# Side-chain swaps in a minibinder against a Chryseolinea CheY-like protein

The target was a CheY chemotaxis protein, or CheY-like receiver (REC) domain, from Chryseolinea. The sequence used may be one domain of a larger protein.

Target sequence: MKQLTIMVVDDDPDDIDLFKDALSEVDNSCRLIVANDGRDALQQLRGSSLDPNIIFLDYNMPFMNGVRCLATLKEDPLFKNIPVVMHSTTLPEEDIAFCKGLGAKILVKQVVFASMIRELTKILSEVRSRESVFQPVNIR

The binder was an 89-residue miniprotein with this starting sequence: SDDDATPEEKERRRKLLEEQLKAMVELLVKYKGVSPELAKKLVEEYVEKHKIKPKLFKSEEEQKIIMYLALVELKKEAKKAKEEEEKKQ

Modelled complex:
Amino acid sequence: MKQLTIMVVDDDPDDIDLFKDALSEVDNSCRLIVANDGRDALQQLRGSSLDPNIIFLDYNMPFMNGVRCLATLKEDPLFKNIPVVMHSTTLPEEDIAFCKGLGAKILVKQVVFASMIRELTKILSEVRSRESVFQPVNIR
Amino acid sequence: SDDDATPEEKERRRKLLEEQLKAMVELLVKYKGVSPELAKKLVEEYVEKHKIKPKLFKSEEEQKIIMYLALVELKKEAKKAKEEEEKKQ
């Protein structure tokens, strides 16, 4: 079974800590990469051999909002196939349609921890289903 | 046919609001370091000021959004309240 690498892009340290706590409850084996804004995320991805299985991307960030970050990722052949979840409060309807048109999912931020765990469990199960298509034969 | 919530749906939304208010208090204590008493006071004042009650919300998704935005504002209020306490020594 393969370790998932997850990137979270969010400028709010409280939201990052909440995400870390929720992820630990869902699957404490995951590798978590933290970026504090869209520019930091892109710099990390370009500057190393990171290959996240999924990116959780906040909309409300300074310098480069999440929609601009998503568009930049989807324009780059190296990153366009990485699944993205927009994890945010509200977006204008036009931006929701734009993100969905690029294949991103929308996850509304919420205050109830148990609900966040349930949503992350669903999302990571979907990611693992794609990863589990290939299973090495262990006993020979 | 769509938005006349059944009694069960109305009760579910009411229970969600109770759960959200408790979660907000816990988050202020854990991540902003205010006392449980101050956190409860801030949440209660916000609820009173903004007339937060189950019928305010058109859907569970709207309720999640509104209550998360409430948390954002409450984190600012908790930070201010903690800074005022530190200035008083």

One side of the target site was acidic, with Asp12 in a loop and Asp14, Asp15, Asp17 and Asp21 on a helix alongside Leu18. The other side comprised strand residue Val108 and loop residues Thr89, Thr90, Lys109, Gln110, Val111 and Val112. The binder faced the site with helices 1 and 3.

All structures and binding effects described here were computed, and none were measured. Each variant was built on and compared with the current lead, meaning the best design up to that point.

## 1. Lys64→Gly

Lys64→Gly versus the starting design, in predicted binding: advantage to the starting design. On binder helix 3, Lys64 had rested against target Gln110, whereas glycine only grazed target Lys109. Binder Gln20, Met24 and Leu27 also lost their contacts with target Val111. Removing the side chain and making the helix more flexible may have loosened the wider interface, and the swap was dropped.

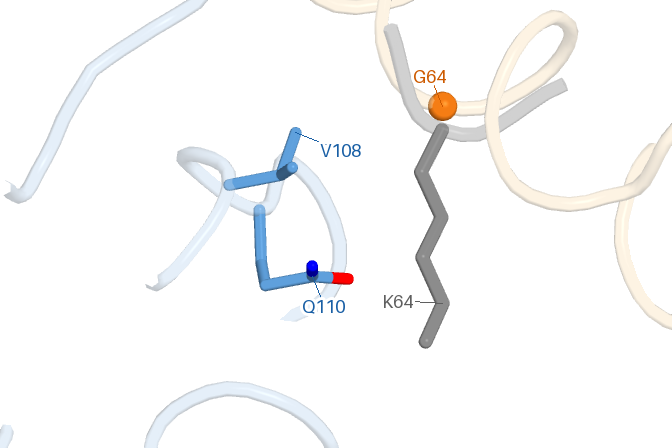
Binder Lys64→Gly, with the old side chain in gray, the new residue in orange, and target Val108 and Gln110 in blue. Here and below, any dashes link polar atoms that lie close in one sampled model; the text follows the consensus of the predictions, so the two can differ.

## 2. Gln20→His

The binder carrying Gln20→His was predicted to underperform the current lead, still the starting design. Gln20, on helix 1, had touched target Val111 and Val112, but histidine reached only Val112. New contacts from binder Ala23 to target Val112 and from binder Glu61 to target Val108 did not compensate. The rigid ring perhaps fitted beside Val111 less well than flexible glutamine, which was retained.

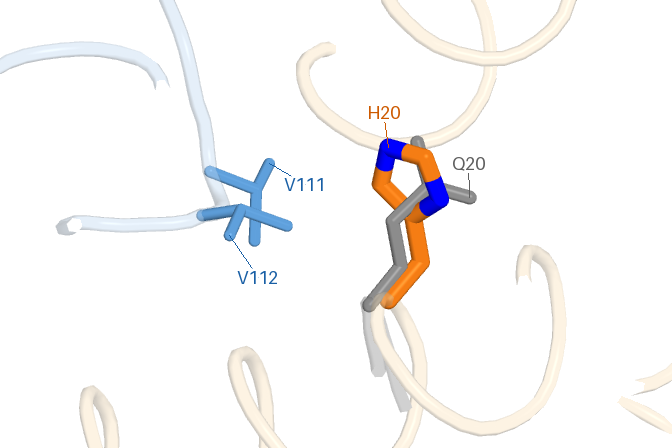
Binder Gln20→His beside target Val111 and Val112.

## 3. Lys64→Gln

Compared with the current lead, the binder carrying Lys64→Gln showed a gain in predicted affinity. Where lysine had simply leaned on target Gln110, glutamine formed a hydrogen bond with it. A neutral amide can both donate and accept such bonds, which plausibly suited this polar partner.

Elsewhere, binder Glu61 met target Val108, binder Tyr31 moved its hydrogen bond from target Asp21 to Asp17, and binder Met24 and Leu27 came away from target Val111. This variant became the current lead.

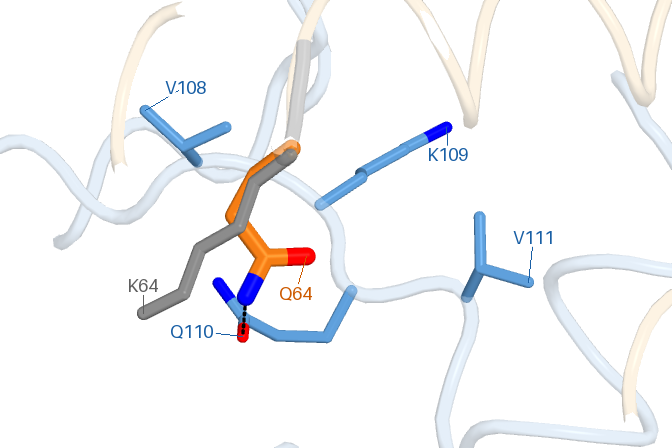
Binder Lys64→Gln with target Val108, Lys109, Gln110 and Val111.

## 4. Ile65→Ala and Leu71→Tyr

With Ile65→Ala and Leu71→Tyr set against the current lead, the predicted advantage went to the variant. On helix 3, Ile65 had contacted target Thr90 and Val108, and the smaller alanine sat against Thr89 instead. Leu71 had no persistent target contact in the current lead, while the longer tyrosine reached target Val111.

Binder Met24 and Leu27 regained Val111, and the hydrogen bond from binder Tyr31 returned from target Asp17 to Asp21. Fuller burial of the hydrophobic Val111 may explain the gain, although neither swap was tested alone. Both were carried forward.

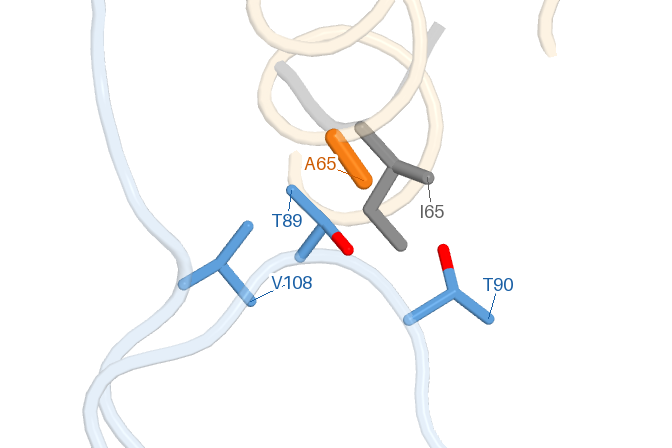
Binder Ile65→Ala near target Thr89, Thr90 and Val108.

## 5. Met24→Phe

The Met24→Phe variant fell short of the current lead in modelled binding. Both side chains lay against target Val111 from helix 1, so the contacts did not explain the loss. A broad, stiff ring may have been harder to accommodate there. Met24 stayed.

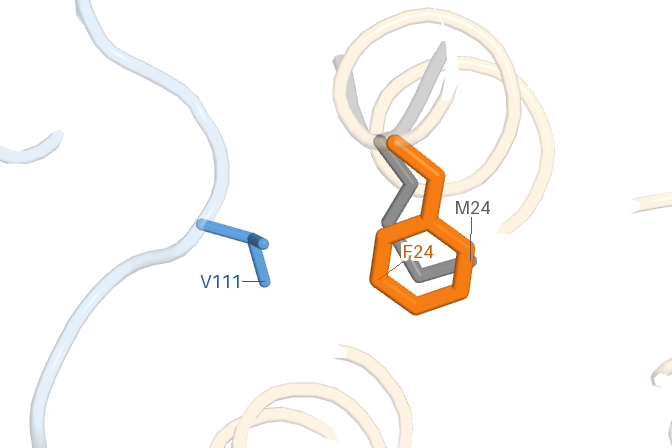
Binder Met24→Phe next to target Val111.

## 6. Gln20→Ala

Relative to the current lead, Gln20→Ala brought a large loss of predicted affinity. Glutamine had nestled against target Val111, while alanine scarcely reached Val111 or Val112. Binder Gln64 also lost its hydrogen bond to target Gln110, although binder Leu27 picked up target Leu18 and binder Met67 picked up Val111. A methyl group was probably too short to hold this part of the interface in register. The swap was discarded.

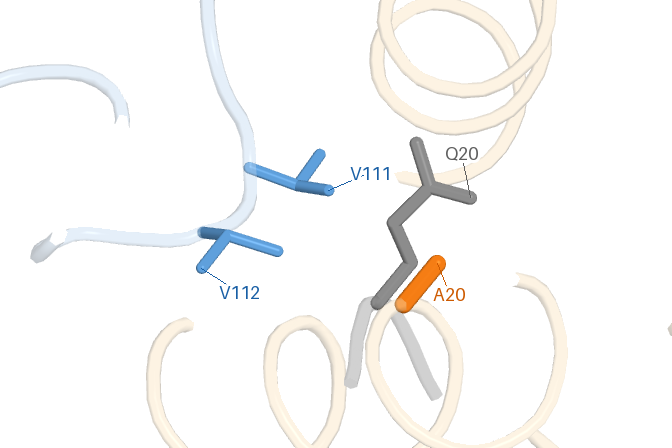
Binder Gln20→Ala with target Val111 and Val112.

## 7. Gln20→Met and Tyr68→Asn

Gln20→Met with Tyr68→Asn versus the current lead: a large predicted advantage to the lead. Binder Gln20 had touched target Val111. Binder Tyr68, on helix 3, had spanned the site, hydrogen-bonding to target Asp15 and lying against Asp15, Leu18, Thr89, Lys109, Gln110 and Val111.

The variant could not be placed reliably on the target, so its contacts were unknown. Asparagine seemed too small to replace the ring, but the effects of the two swaps could not be separated. Neither was kept.

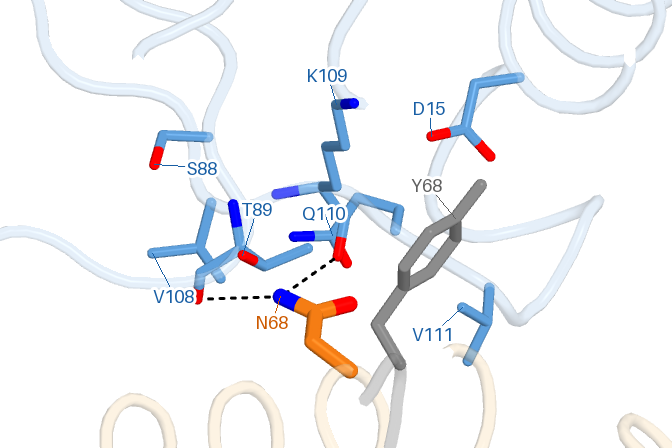
Binder Tyr68→Asn among target residues including Asp15, Thr89, Lys109, Gln110 and Val111.

## 8. Tyr68→Glu

The binder carrying Tyr68→Glu was predicted to bind far less well than the current lead. Tyrosine's hydrogen bond to target Asp15 and its broad packing gave way to a complex with no dependable arrangement. Glutamate lacks the aromatic surface and would bring negative charge toward Asp15, either of which could account for the result. Changing this position alone was enough for a large predicted loss, and Tyr68 stayed.

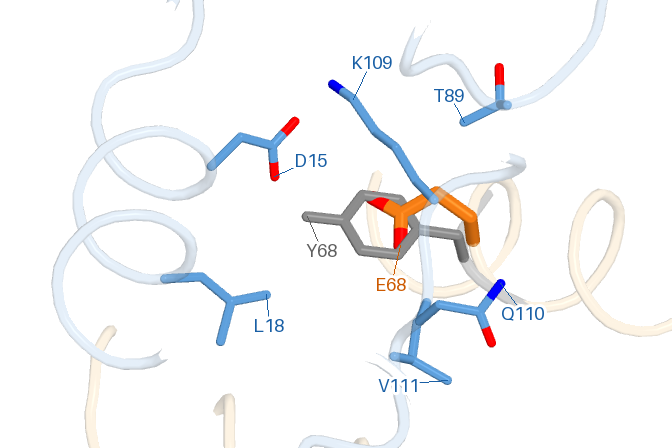
Binder Tyr68→Glu with target Asp15, Leu18, Thr89, Lys109, Gln110 and Val111.

## 9. Ala23→Glu and Tyr31→Glu

In comparison with the current lead, the variant with Ala23→Glu and Tyr31→Glu showed a large drop in computed affinity. Both swaps were on helix 1. Glu23 kept alanine's contacts with target Val111 and Val112. Tyr31 had lain against target Asp17 and Leu18 and hydrogen-bonded to Asp21, whereas Glu31 put a negative charge near target Asp14 and Asp17.

Binder Gln20, Leu27 and Tyr71 also lost touch with Val111. Charge repulsion was a likely contributor, though a carboxylate beside the valines may also have been costly. Both swaps were dropped.

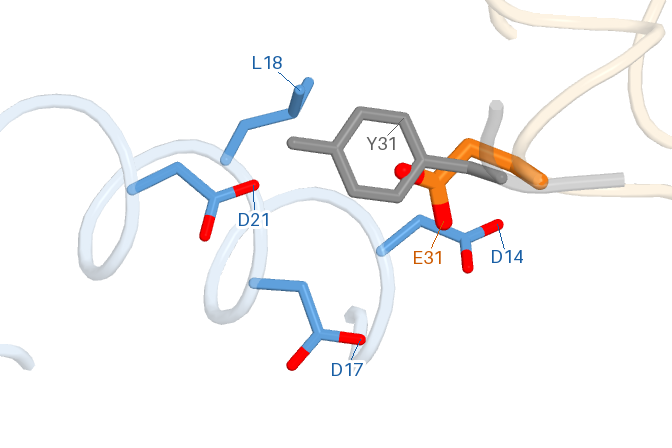
Binder Tyr31→Glu facing target Asp14, Asp17, Leu18 and Asp21.

## 10. Lys75→Arg

Lys75→Arg versus the current lead, in predicted binding: advantage to the variant. From helix 3, both residues formed salt bridges with target Asp12, Asp14 and Asp15 and rested against Asp14. The only change elsewhere was that binder Tyr31 left target Asp17, so the contacts alone did not account for the gain. Arginine's broad guanidinium group may have offered better geometry for engaging clustered carboxylates. Arg75 joined Gln64, Ala65 and Tyr71 in the current lead.

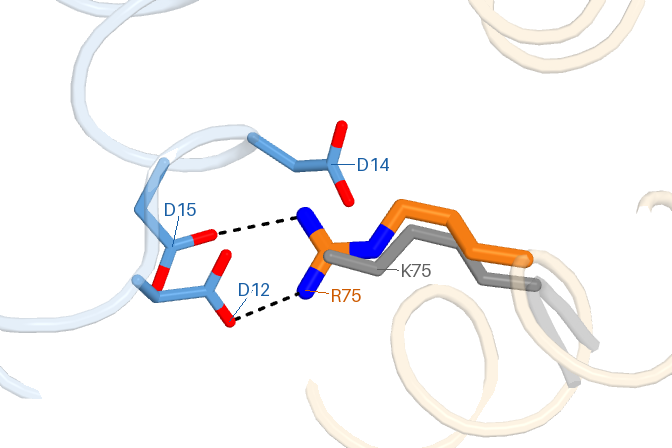
Binder Lys75→Arg beside target Asp12, Asp14 and Asp15.

## 11. Met24→Ile

The binder carrying Met24→Ile roughly matched the current lead in predicted binding. Isoleucine touched target Val111 just as methionine had. Taken with the phenylalanine result, this suggested room for a medium-sized hydrophobic side chain, whether branched or not. The lead kept Met24.

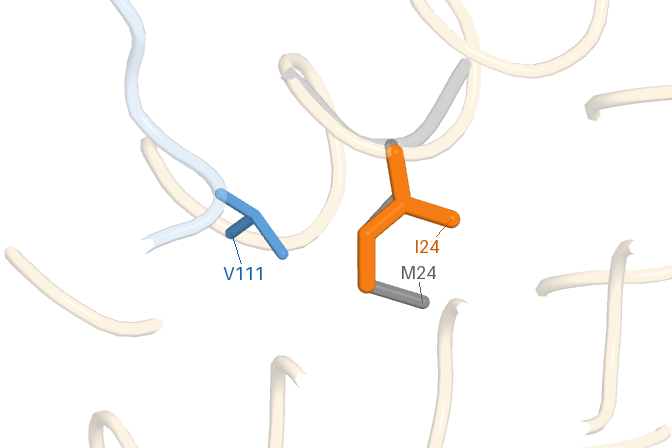
Binder Met24→Ile next to target Val111.

## 12. Gln64→Thr and Tyr68→Leu

Compared with the current lead, Gln64→Thr with Tyr68→Leu gave a large loss of predicted affinity. Binder Gln64 and Tyr68 had hydrogen-bonded to target Gln110 and Asp15, respectively, and no trustworthy binding geometry emerged for their replacements. Leucine has neither tyrosine's ring nor its hydroxyl, and threonine has less reach than glutamine. Either swap could have contributed, and neither was retained.

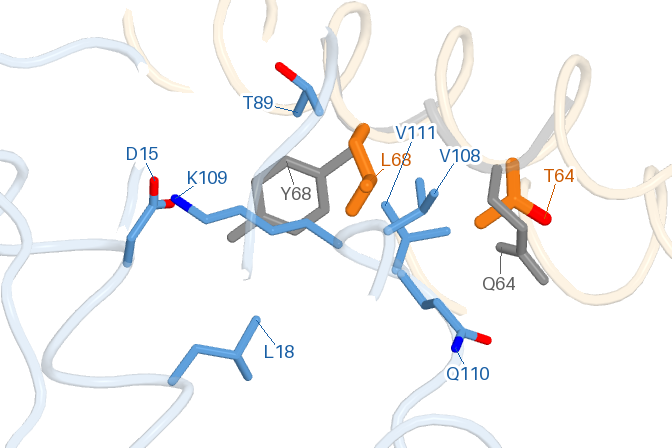
Binder Gln64→Thr and Tyr68→Leu overlaid on the earlier design's pose, with target residues including Asp15, Leu18, Thr89 and Gln110.

## 13. Met24→Leu and Ala65→Val

Met24→Leu with Ala65→Val versus the current lead: about a tie in predicted binding. Leu24 preserved the contact with target Val111, and Val65 the contact with target Thr89, although binder Tyr71 slipped off Val111. These modest hydrophobic changes appeared tolerable as a pair, but the lead was unchanged.

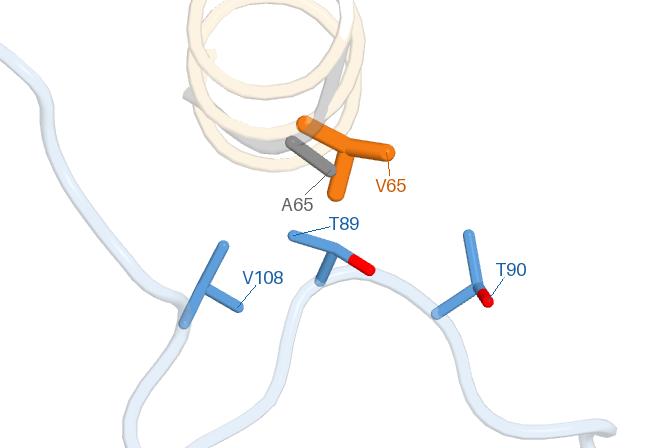
Binder Ala65→Val near target Thr89, Thr90 and Val108.

## 14. Asp4→Asn

The Asp4→Asn variant was predicted to bind about as well as the current lead. Neither residue made lasting contact with the target from this binder loop. The negative charge was presumably too far from the acidic site for its removal to matter, and Asp4 stayed.

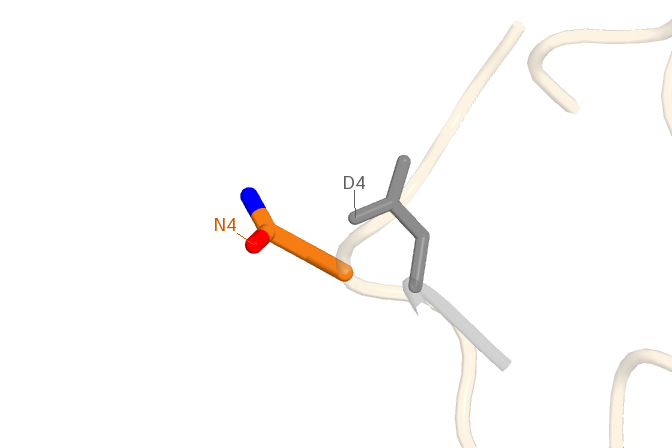
Binder Asp4→Asn, with no target residue close enough to be drawn.

## 15. Gln20→Arg and Ala65→Gly

Against the current lead, the binder carrying Gln20→Arg and Ala65→Gly showed a loss of modelled affinity. Arg20 maintained glutamine's contact with target Val111. Ala65 had sat against target Thr89, but glycine only brushed Thr89 and Val108. Binder Leu27 gained a contact with target Leu18. The cost could have come from glycine's poorer packing and helix stability, from a charge beside the valine, or from both. The pair was set aside.

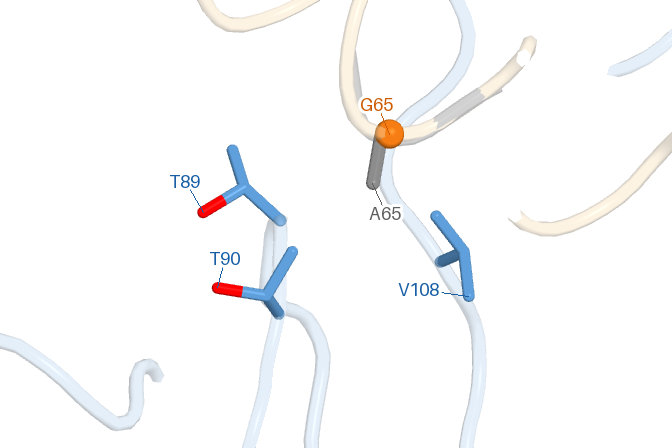
Binder Ala65→Gly with target Thr89, Thr90 and Val108.

## 16. Ala23→Val and Tyr68→Phe

With Ala23→Val and Tyr68→Phe set against the current lead, the predicted advantage went to the lead by a wide margin. Ala23 had fitted against target Val111 and Val112, and Tyr68 had bridged target Asp15 and the loops, but the variant's placement was uncertain. Phenylalanine keeps the ring and lacks the hydroxyl, which hinted that the hydrogen bond to Asp15 mattered. Crowding by Val23 remained another possible cause. Neither swap was adopted.

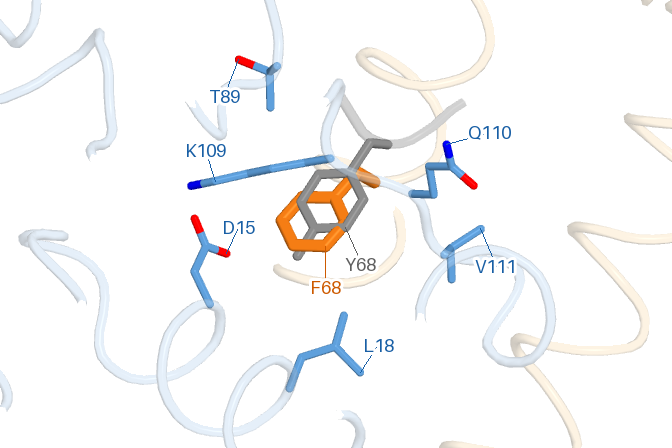
Binder Tyr68→Phe among target Asp15, Leu18, Thr89, Lys109, Gln110 and Val111.

## 17. Glu61→Leu

The binder carrying Glu61→Leu was roughly level with the current lead in computed binding. Both side chains met target Val108 from helix 3, and binder Glu19 gained a contact with target Val112. A more hydrophobic partner for Val108 apparently added little, so Glu61 remained.

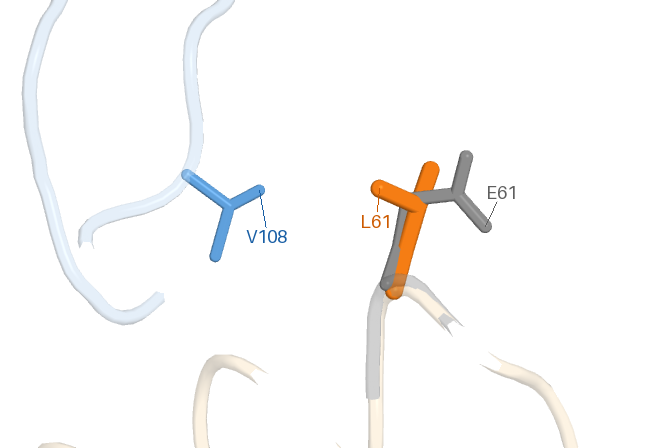
Binder Glu61→Leu beside target Val108.

## 18. Tyr31→Glu and Tyr68→Met

Relative to the current lead, Tyr31→Glu with Tyr68→Met showed a large fall in predicted affinity. Binder Tyr31 had touched target Leu18 and hydrogen-bonded to Asp21, while binder Tyr68 had bonded to target Asp15 and packed across the site. The new residues could not be positioned with confidence. Losing both phenol groups while adding negative charge near the acidic helix was a plausible cause, though each swap's share was unknown. Both were dropped.

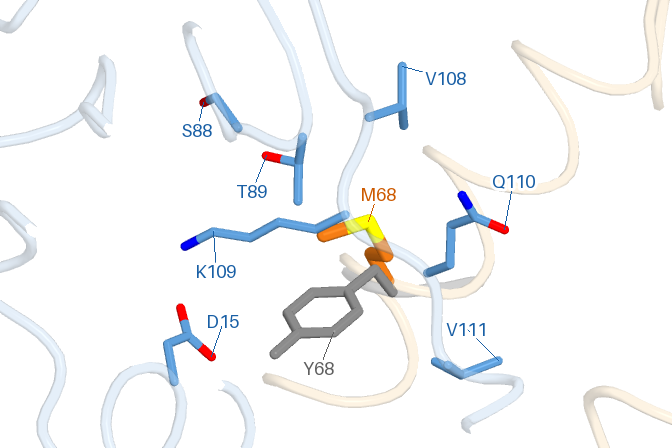
Binder Tyr68→Met overlaid on the earlier design's pose, with target residues including Asp15, Thr89, Lys109 and Val111.

## The final design

The best design overall was variant 10, which carried Lys64→Gln, Ile65→Ala, Leu71→Tyr and Lys75→Arg. It was predicted to bind far better than the starting design, and its interface was modelled with confidence.

Final sequence: SDDDATPEEKERRRKLLEEQLKAMVELLVKYKGVSPELAKKLVEEYVEKHKIKPKLFKSEEEQQAIMYLAYVELRKEAKKAKEEEEKKQ

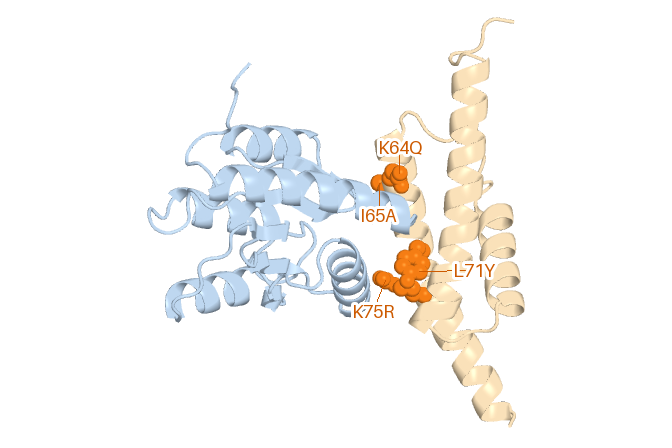
The whole final complex, with the target in pale blue, the binder in pale orange, and side chains that differ from the start as orange spheres.

## What this target wants from a binder

Opposite the target's acidic patch, the predictions favored positive charges and hydrogen-bond donors. Arginine was preferred to lysine at binder position 75, facing target Asp12, Asp14 and Asp15. Binder Tyr31 hydrogen-bonded to target Asp21, while binder Lys30 and Lys32, which were never varied, formed salt bridges with target Asp21 and Asp14, respectively. Binder Tyr68 linked this patch to the target's loops. Every variant lacking it fared far worse, although only glutamate was tested alone.

Around target Val111, the predictions favored a close enclosure by binder Gln20, Ala23, Met24, Leu27 and Tyr71. Glutamine did better than histidine or alanine at position 20, and position 24 accepted medium-sized hydrophobic residues. On binder helix 3, glutamine at 64 suited target Gln110, and a small nonpolar residue at 65 suited target Thr89, though Ala65 earned its place only together with Tyr71. The swaps at binder positions 4 and 61 made little difference.

The predictions argued against replacing binder Tyr68, shortening Gln20, or putting phenylalanine at 24 or glycine at 64. On the less direct evidence of paired swaps, they also disfavored glycine at 65 and negative charge at 31, next to the target's aspartates.